Minibinder variants against a DUF2147 domain protein

A lysine on a strand near the target's C-terminus marks this site, with a tryptophan, a phenylalanine and a methionine from the starting binder gathered around it. The target is a DUF2147 domain-containing protein from Pseudomonadota, possibly just one domain of it, and the binder is an 87-residue minibinder.

Target sequence: MAVAQAAMPVTGTWLSADGGTKVRVSDCGGKLCGKVVWLNEPIDQSTGRPKTDKHNADAAKRTRPLLGVQVVQGMKPAGDNKWSGQIYNADDGKVYQANVTLVSENAMRVQGCVLGVLCKSQTWTRAD

Starting binder: QKNLTEKQKQMIKIFQGLEIFAEWQKEGGSFGMPEEEREENKRRRKEVLKELRRVYKEENGGSSGVDDMSDEEFLEMMKEYVKRLLQ

This is the structural model for those sequences.
Amino acid sequence: MAVAQAAMPVTGTWLSADGGTKVRVSDCGGKLCGKVVWLNEPIDQSTGRPKTDKHNADAAKRTRPLLGVQVVQGMKPAGDNKWSGQIYNADDGKVYQANVTLVSENAMRVQGCVLGVLCKSQTWTRAD
Amino acid sequence: QKNLTEKQKQMIKIFQGLEIFAEWQKEGGSFGMPEEEREENKRRRKEVLKELRRVYKEENGGSSGVDDMSDEEFLEMMKEYVKRLLQ
Repeated sequence: MAVAQAAMPVTGTWLSADGGTKVRVSDCGGKLCGKVVWLNEPIDQSTGRPKTDKHNADAAKRTRPLLGVQVVQGMKPAGDNKWSGQIYNADDGKVYQANVTLVSENAMRVQGCVLGVLCKSQTWTRAD
Repeated sequence: QKNLTEKQKQMIKIFQGLEIFAEWQKEGGSFGMPEEEREENKRRRKEVLKELRRVYKEENGGSSGVDDMSDEEFLEMMKEYVKRLLQ
């Protein structure tokens, strides 16, 4: 088996729909994990310092750099090219149930839901 | 307050979820919500509001008048109700 088969073609670096964040998605024990690796605006203009996870509900986490924060939180396989689990949104400090679908080689649909039933989808694009 | 009933906790959760969803809808734009997702969300939101009214009446009495309110009036009332519960 000399041919390297990407176990999950969804892995790689992905640009958020609004263009403000790149997330490195990787295989973490057969699940998807993802951390912030790039910010279009890395400096908090109100403080002049690197952006932090300042909206986190846990006060101990509010000073950590936003770069490196795990936003895709161990999503489990849920069908062909689909994963289900949780995504952390640093803009409001909340964790959401989420579904990811790899729509094409370079397009990933990320769907976040509240109350289990009210959902909003966005498309992340491959950036590596 | 300091000791919320289970129905009060349920109402807070439902209302806060609806507020988050309303913020998502205000953001709008090029996120590409498919027409089917929009229609499904509209139907599901109606069902969520129906459940919130039901829980409110169970907690506060069936003569509370909430069935006569529009969804917008009910949500405005719920905003003040939840605010009082959390202070």

All structures and binding outcomes here are computed predictions, not measurements.

On the binder's first helix, Trp24 lies against target Lys120 and also covers Tyr96, Gly112, Cys113, Val114 and Cys119. Beside it, binder Ile20 meets target Tyr96 and Val114, and binder Phe21 meets target Leu118. A loop supplies Phe31 and Met33. The second helix is the polar side of the interface: its Glu37 hydrogen-bonds to target Gln111 and Ser121, and its Asn41 and Arg44 to the backbone of target Cys119 and Val117, respectively. Each variant is made from the best binder so far, which I call the parent sequence.

1. R44I replaces the second-helix arginine that rests on target Val117 and hydrogen-bonds to its backbone. In this variant, predicted recognition of the target is poorer. Ile44 touches Val117 and reaches target Leu118, but its side chain cannot donate a hydrogen bond. The extra hydrophobic contact apparently does not pay for that loss.

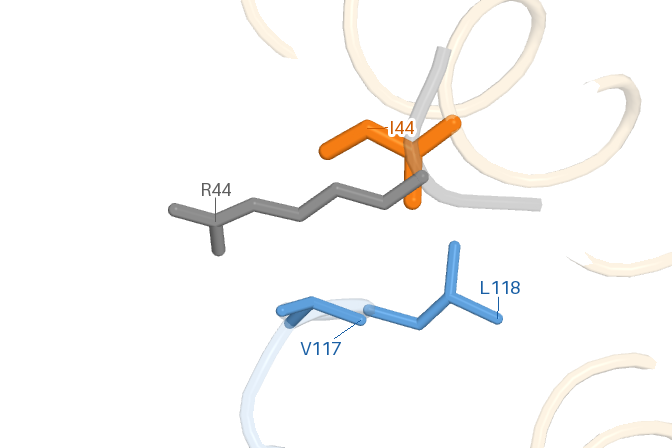
R44I beside target Val117 and Leu118, with the old side chain in gray, the new one in orange and target residues in blue. Here and below, any dashes link polar atoms that lie close in one sampled model; only those that persist from model to model count as bonds in the text.

2. F21M changes the first-helix ring on target Leu118, and E37S shortens the glutamate that bonds to target Gln111 and Ser121. The prediction is that this variant binds far less strongly than the parent sequence. It cannot be placed reliably on the target, so there are no new contacts to read, and neither mutation can be singled out.

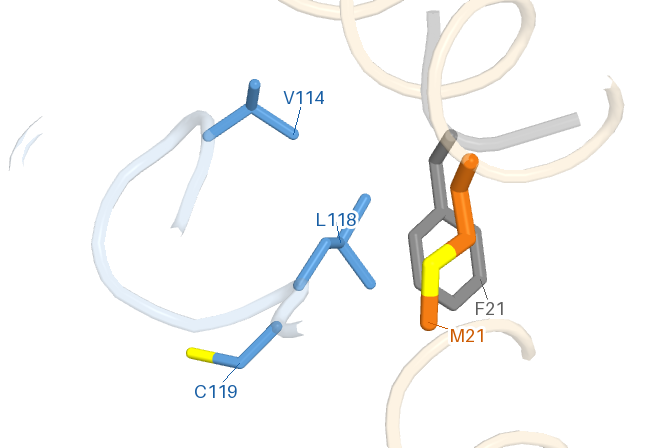
F21M with target Val114, Leu118 and Cys119.

3. K13R alters a first-helix lysine that only grazes target Leu115. Modelled binding is flat against the parent sequence. Arginine keeps the charge and the same glancing contact, which probably explains the indifference. The hydrogen bond from the backbone of binder Trp24 to target Lys120 disappears at no evident cost.

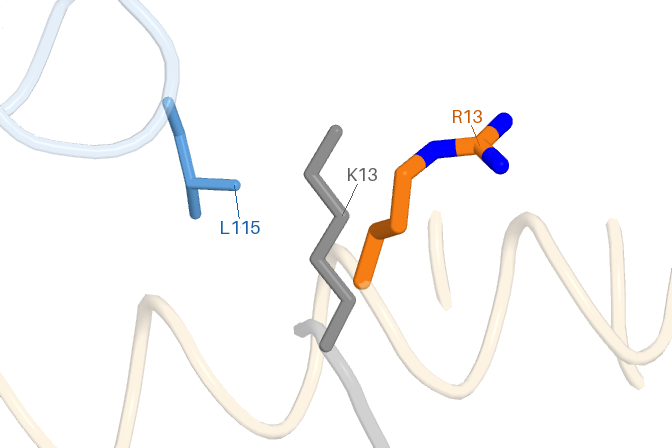
K13R near target Leu115.

4. F31D puts an acid in place of the loop phenylalanine on target Ala17, Lys120 and Gln122, while E37S removes the glutamate bonded to target Gln111 and Ser121. Computed recognition of the target is intact. Neither new residue holds a lasting contact, and the backbone bond from binder Trp24 goes too, so these interactions look dispensable here. That casts suspicion on Met21, or its pairing with Ser37, in variant 2.

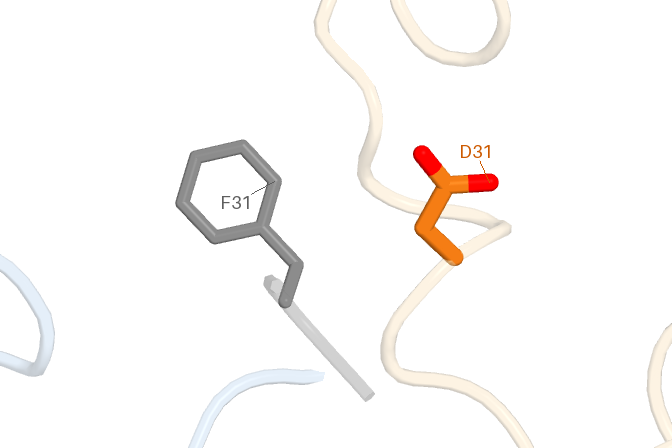
F31D, with the old binder laid onto the new pose and no target residue near enough to draw.

5. F21A cuts the ring that sits on target Leu118 back to a methyl group. It seems from the prediction that this variant binds about as strongly as the parent sequence. Ala21 still reaches Leu118, though binder Trp24 again loses its backbone bond. I infer that the helix lies close enough for a small side chain to serve, which leaves the failure of the methionine-containing variant unexplained.

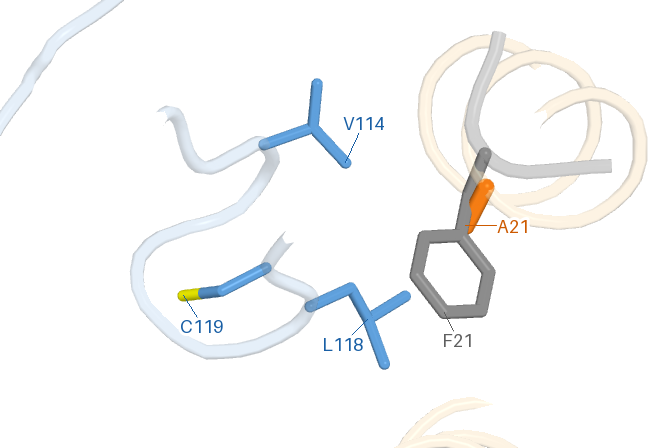
F21A with target Val114, Leu118 and Cys119.

6. F31N takes the loop ring off target Ala17, Lys120 and Gln122, and R44V replaces the arginine bonded to the backbone of target Val117. Predicted binding is down against the parent sequence. Asn31 finds no stable partner, and Val44 leans on target Val117 and Leu118 without a hydrogen bond. The resemblance to R44I makes position 44 the likelier cause, although this pair does not isolate it.

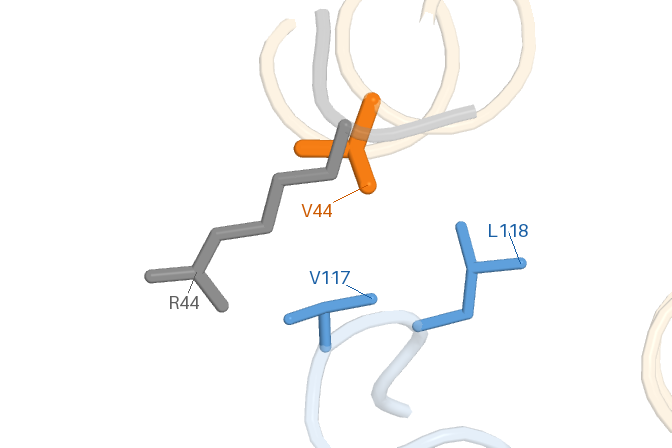
R44V beside target Val117 and Leu118.

7. G17F adds a ring to the first helix where glycine just brushes target Val114 and Leu115. In this variant, modelled recognition of the target is far poorer. No dependable binding pose emerges. My guess is that the glycine lets the helix approach the target closely, and a phenylalanine has nowhere to go.

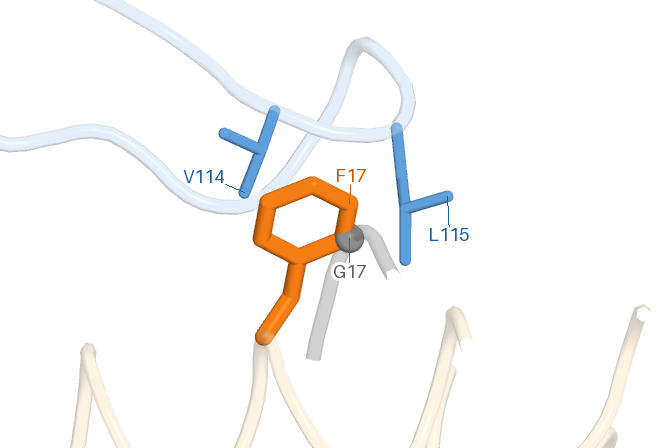
G17F with target Val114 and Leu115.

8. W24F shrinks the tryptophan that spans the target from Tyr96 to Lys120, and E37D shortens the acid bonded to target Gln111 and Ser121. This variant is expected to bind less strongly than the parent sequence. Phe24 keeps target Tyr96, Val114 and Lys120, along with the backbone bond, but gives up Gly112, Cys113 and Cys119. Asp37 makes no consistent contact. Since variant 4 tolerates losing Glu37, the smaller ring is the more probable cause.

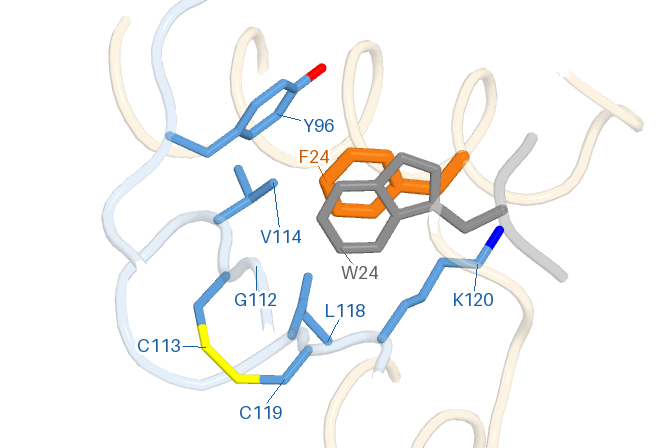
W24F against target Tyr96, Gly112, Cys113, Val114, Leu118, Cys119 and Lys120.

9. F31Y adds a hydroxyl to the loop ring lying on target Ala17, Lys120 and Gln122. Computed binding is level with the parent sequence. Tyr31 retains only the Ala17 contact, another sign that packing at this position contributes little.

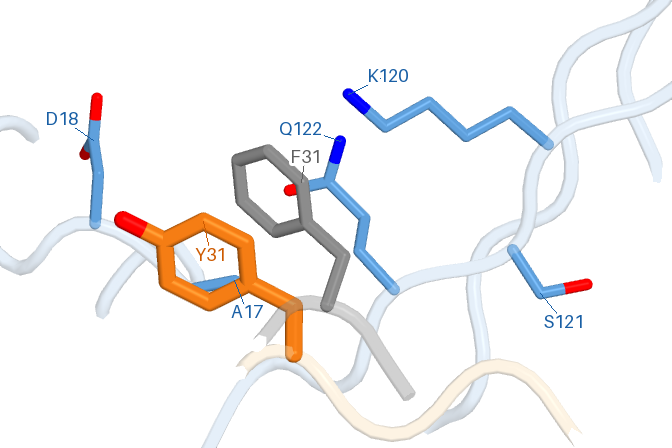
F31Y with target Ala17, Asp18, Lys120, Ser121 and Gln122.

10. I14W enlarges a first-helix residue that scarcely reaches target Leu115. Predicted recognition of the target is poorer. Trp14 does settle against Leu115, so the contacts do not explain the decline. Perhaps so bulky a ring is awkward to accommodate at this edge.

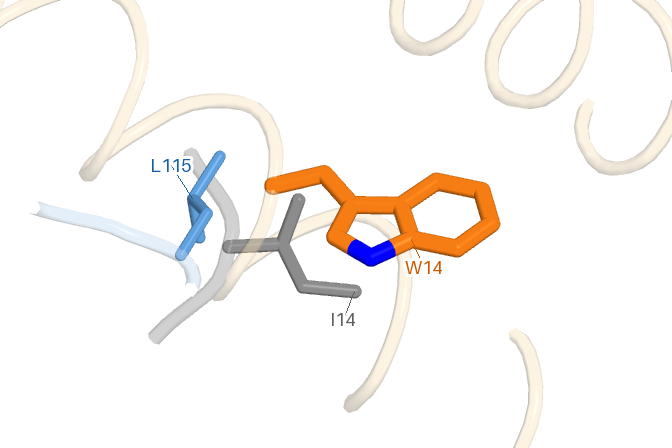
I14W beside target Leu115.

11. L18I changes a first-helix leucine in light contact with target Leu115 and Leu118, and R44F replaces the arginine bonded to target Val117. As modelled, this variant seems to bind less strongly than the parent sequence. Ile18 skims only Leu115, and Phe44 lies on Val117 with no hydrogen bond. The binder shifts, bringing its Phe21 onto target Cys119 and its Phe31 onto target Gly112, while its Glu37 loses the bond to Ser121. This fits the other hydrophobic replacements at position 44, though L18I may contribute.

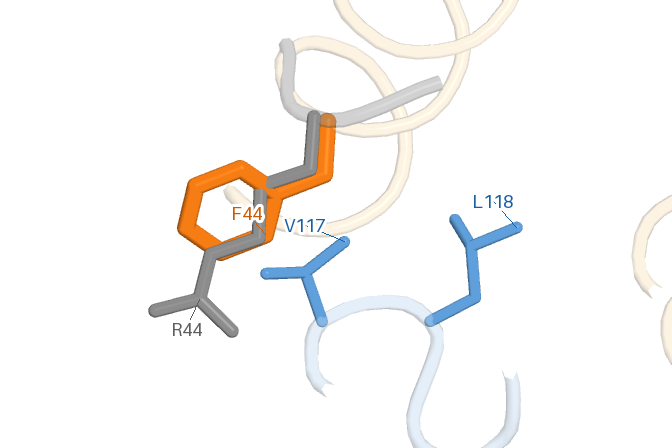
R44F beside target Val117 and Leu118.

12. P34S replaces a loop proline that has no lasting contact with the target. Predicted binding is up, and this variant becomes the parent sequence. Ser34 does not engage the target either. Elsewhere, binder Phe31 gains target Asp18 and binder Asn41 gains target Leu118, while the Trp24 backbone bond is lost. The benefit is presumably indirect: without proline's constraint on the backbone, the loop and second helix may settle more comfortably.

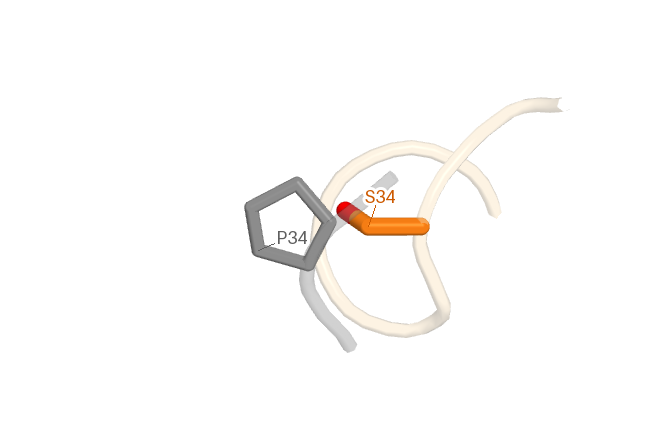
P34S, with no target residue close enough to be drawn.

13. K13L and I14L, made with Ser34 now in place, change neighbouring first-helix residues that each graze target Leu115. In this variant, computed recognition of the target is poorer. Leu13 remains marginal, while binder Leu14 and Val48 both close onto Leu115. As with I14W, more contact there brings no benefit. Losing a surface charge might matter, but the contacts offer no clear reason.

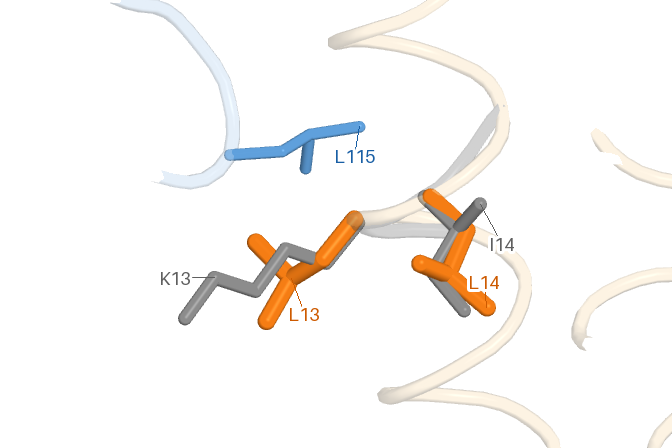
I14L and K13L near target Leu115.

14. N41W replaces the second-helix asparagine that touches target Leu118 and hydrogen-bonds to the backbone of target Cys119. This variant is predicted to bind far less strongly than the parent sequence. Trp41 loses the bond and hardly reaches Leu118. Binder Met33 and Glu37 also come away from target Lys120, and Glu37 loses its bond to the backbone of target Ser121. A small amide suits an exposed strand backbone, whereas the indole probably pries this part of the binder away.

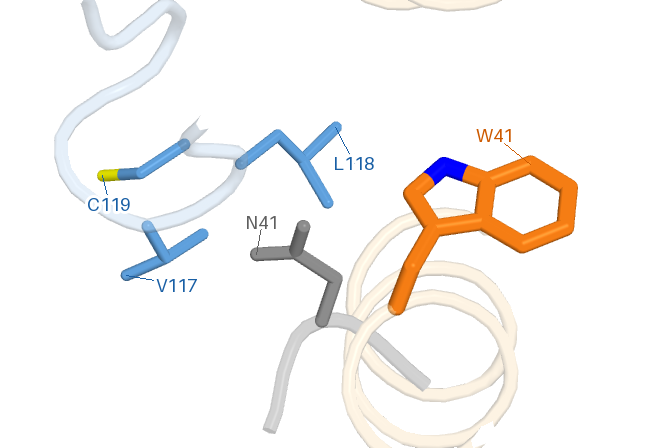
N41W with target Val117, Leu118 and Cys119.

15. R44N changes the arginine, which in the current parent sequence rests on target Val117 without its earlier hydrogen bond, and L52F changes a second-helix leucine with no regular target contact. Modelled binding is up, and both mutations join Ser34 in the parent sequence. Asn44 keeps the packing and restores the bond to the Val117 backbone, which isoleucine, valine and phenylalanine side chains cannot make. That is an attractive explanation, but Phe52, though it makes no steady contact, could help by altering the binder's own packing.

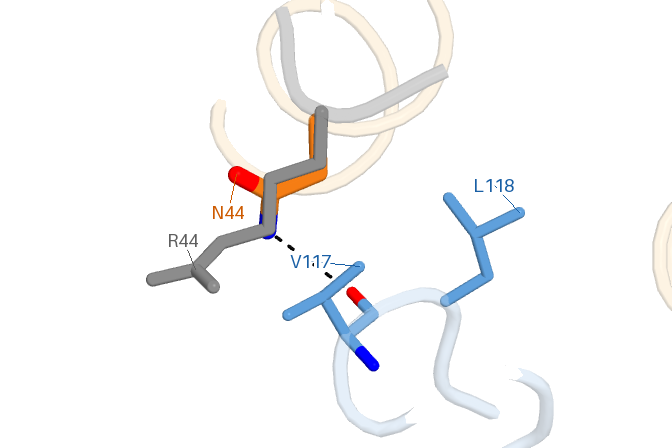
R44N beside target Val117 and Leu118.

16. F21A and F31N remove the rings that now lie on target Leu118 and Gln122, respectively. Predicted recognition of the target is intact, and the parent sequence stays as it is. Ala21 still meets Leu118, Asn31 lightly brushes target Ala17, Lys120 and Ser121, and binder Trp24 loses target Gly112. Neither phenylalanine appears essential, even when they go together.

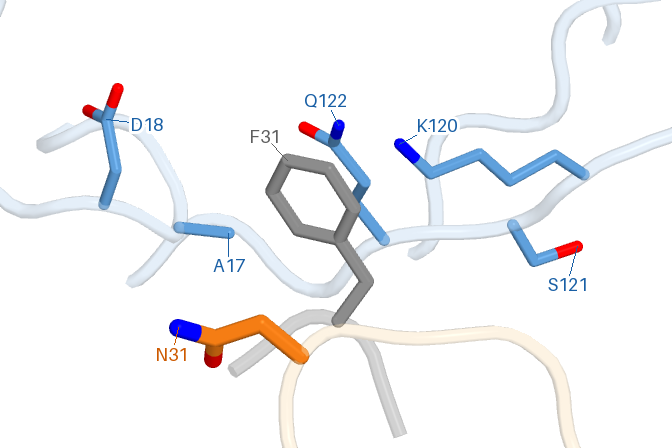
F31N with target Ala17, Asp18, Lys120, Ser121 and Gln122.

17. M33L replaces the loop methionine on target Lys120, and S63A changes a serine in another loop with no stable target contact. It seems from the modelling that this variant binds less strongly than the parent sequence. Leu33 leaves Lys120 and only skims target Arg109, Gln111, Cys119 and Ser121, while Ala63 stays unengaged. New backbone hydrogen bonds from binder Phe31 and Gly32 to target Ser121 do not compensate. Flexible methionine may follow the lysine's aliphatic stem better than branched leucine, though an effect of S63A cannot be excluded.

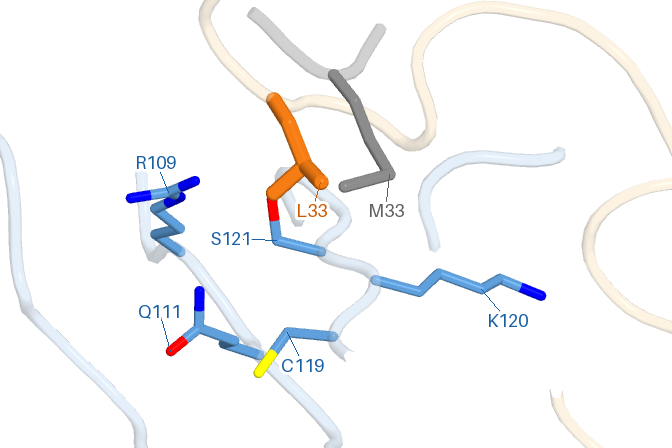
M33L with target Arg109, Gln111, Cys119, Lys120 and Ser121.

The best design overall is variant 15, which carries P34S, R44N and L52F. Its predicted binding is far better than that of the starting binder, and its interface is modelled with confidence.

Final binder: QKNLTEKQKQMIKIFQGLEIFAEWQKEGGSFGMSEEEREENKRNRKEVLKEFRRVYKEENGGSSGVDDMSDEEFLEMMKEYVKRLLQ

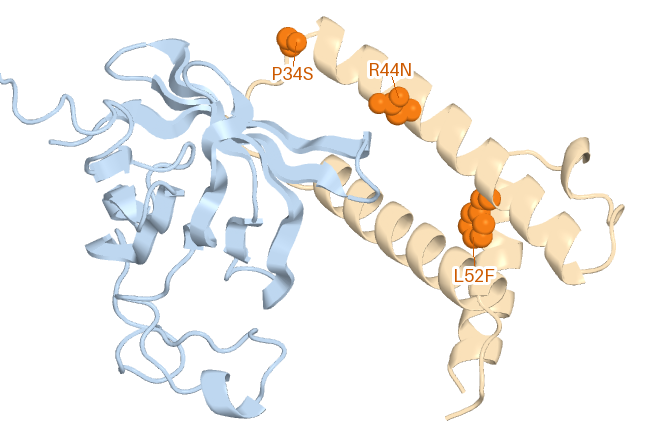
The whole final complex, with the target in pale blue, the binder in pale orange and the side chains that differ from the start as orange spheres.

The predictions favor a broad hydrophobic contact on the target's strands, flanked by hydrogen bonds to their backbone. Binder position 24 appears to want a large aromatic, with tryptophan covering target Tyr96, Gly112, Cys113, Val114, Cys119 and Lys120. Binder Ile20, never varied, extends that patch to target Lys94, and binder Leu18 meets target Leu115. At binder positions 41 and 44, the favored design has small amides that bond to the backbone of target Cys119 and Val117, accompanied by Phe52 away from the interface.

In the binder's loop, the predictions favor serine over proline at 34, and probably methionine at 33 against target Lys120. Binder Glu27 and Glu37 end up in salt bridges with target Lys120 and Arg109, respectively, although no variant isolates their worth. Position 31 is permissive, and position 21 accepts phenylalanine or alanine, with methionine suspect.

The things to avoid, on these predictions, are bulky rings at binder positions 17 and 41, hydrophobic side chains at 44, and added hydrophobic packing from position 14 onto target Leu115.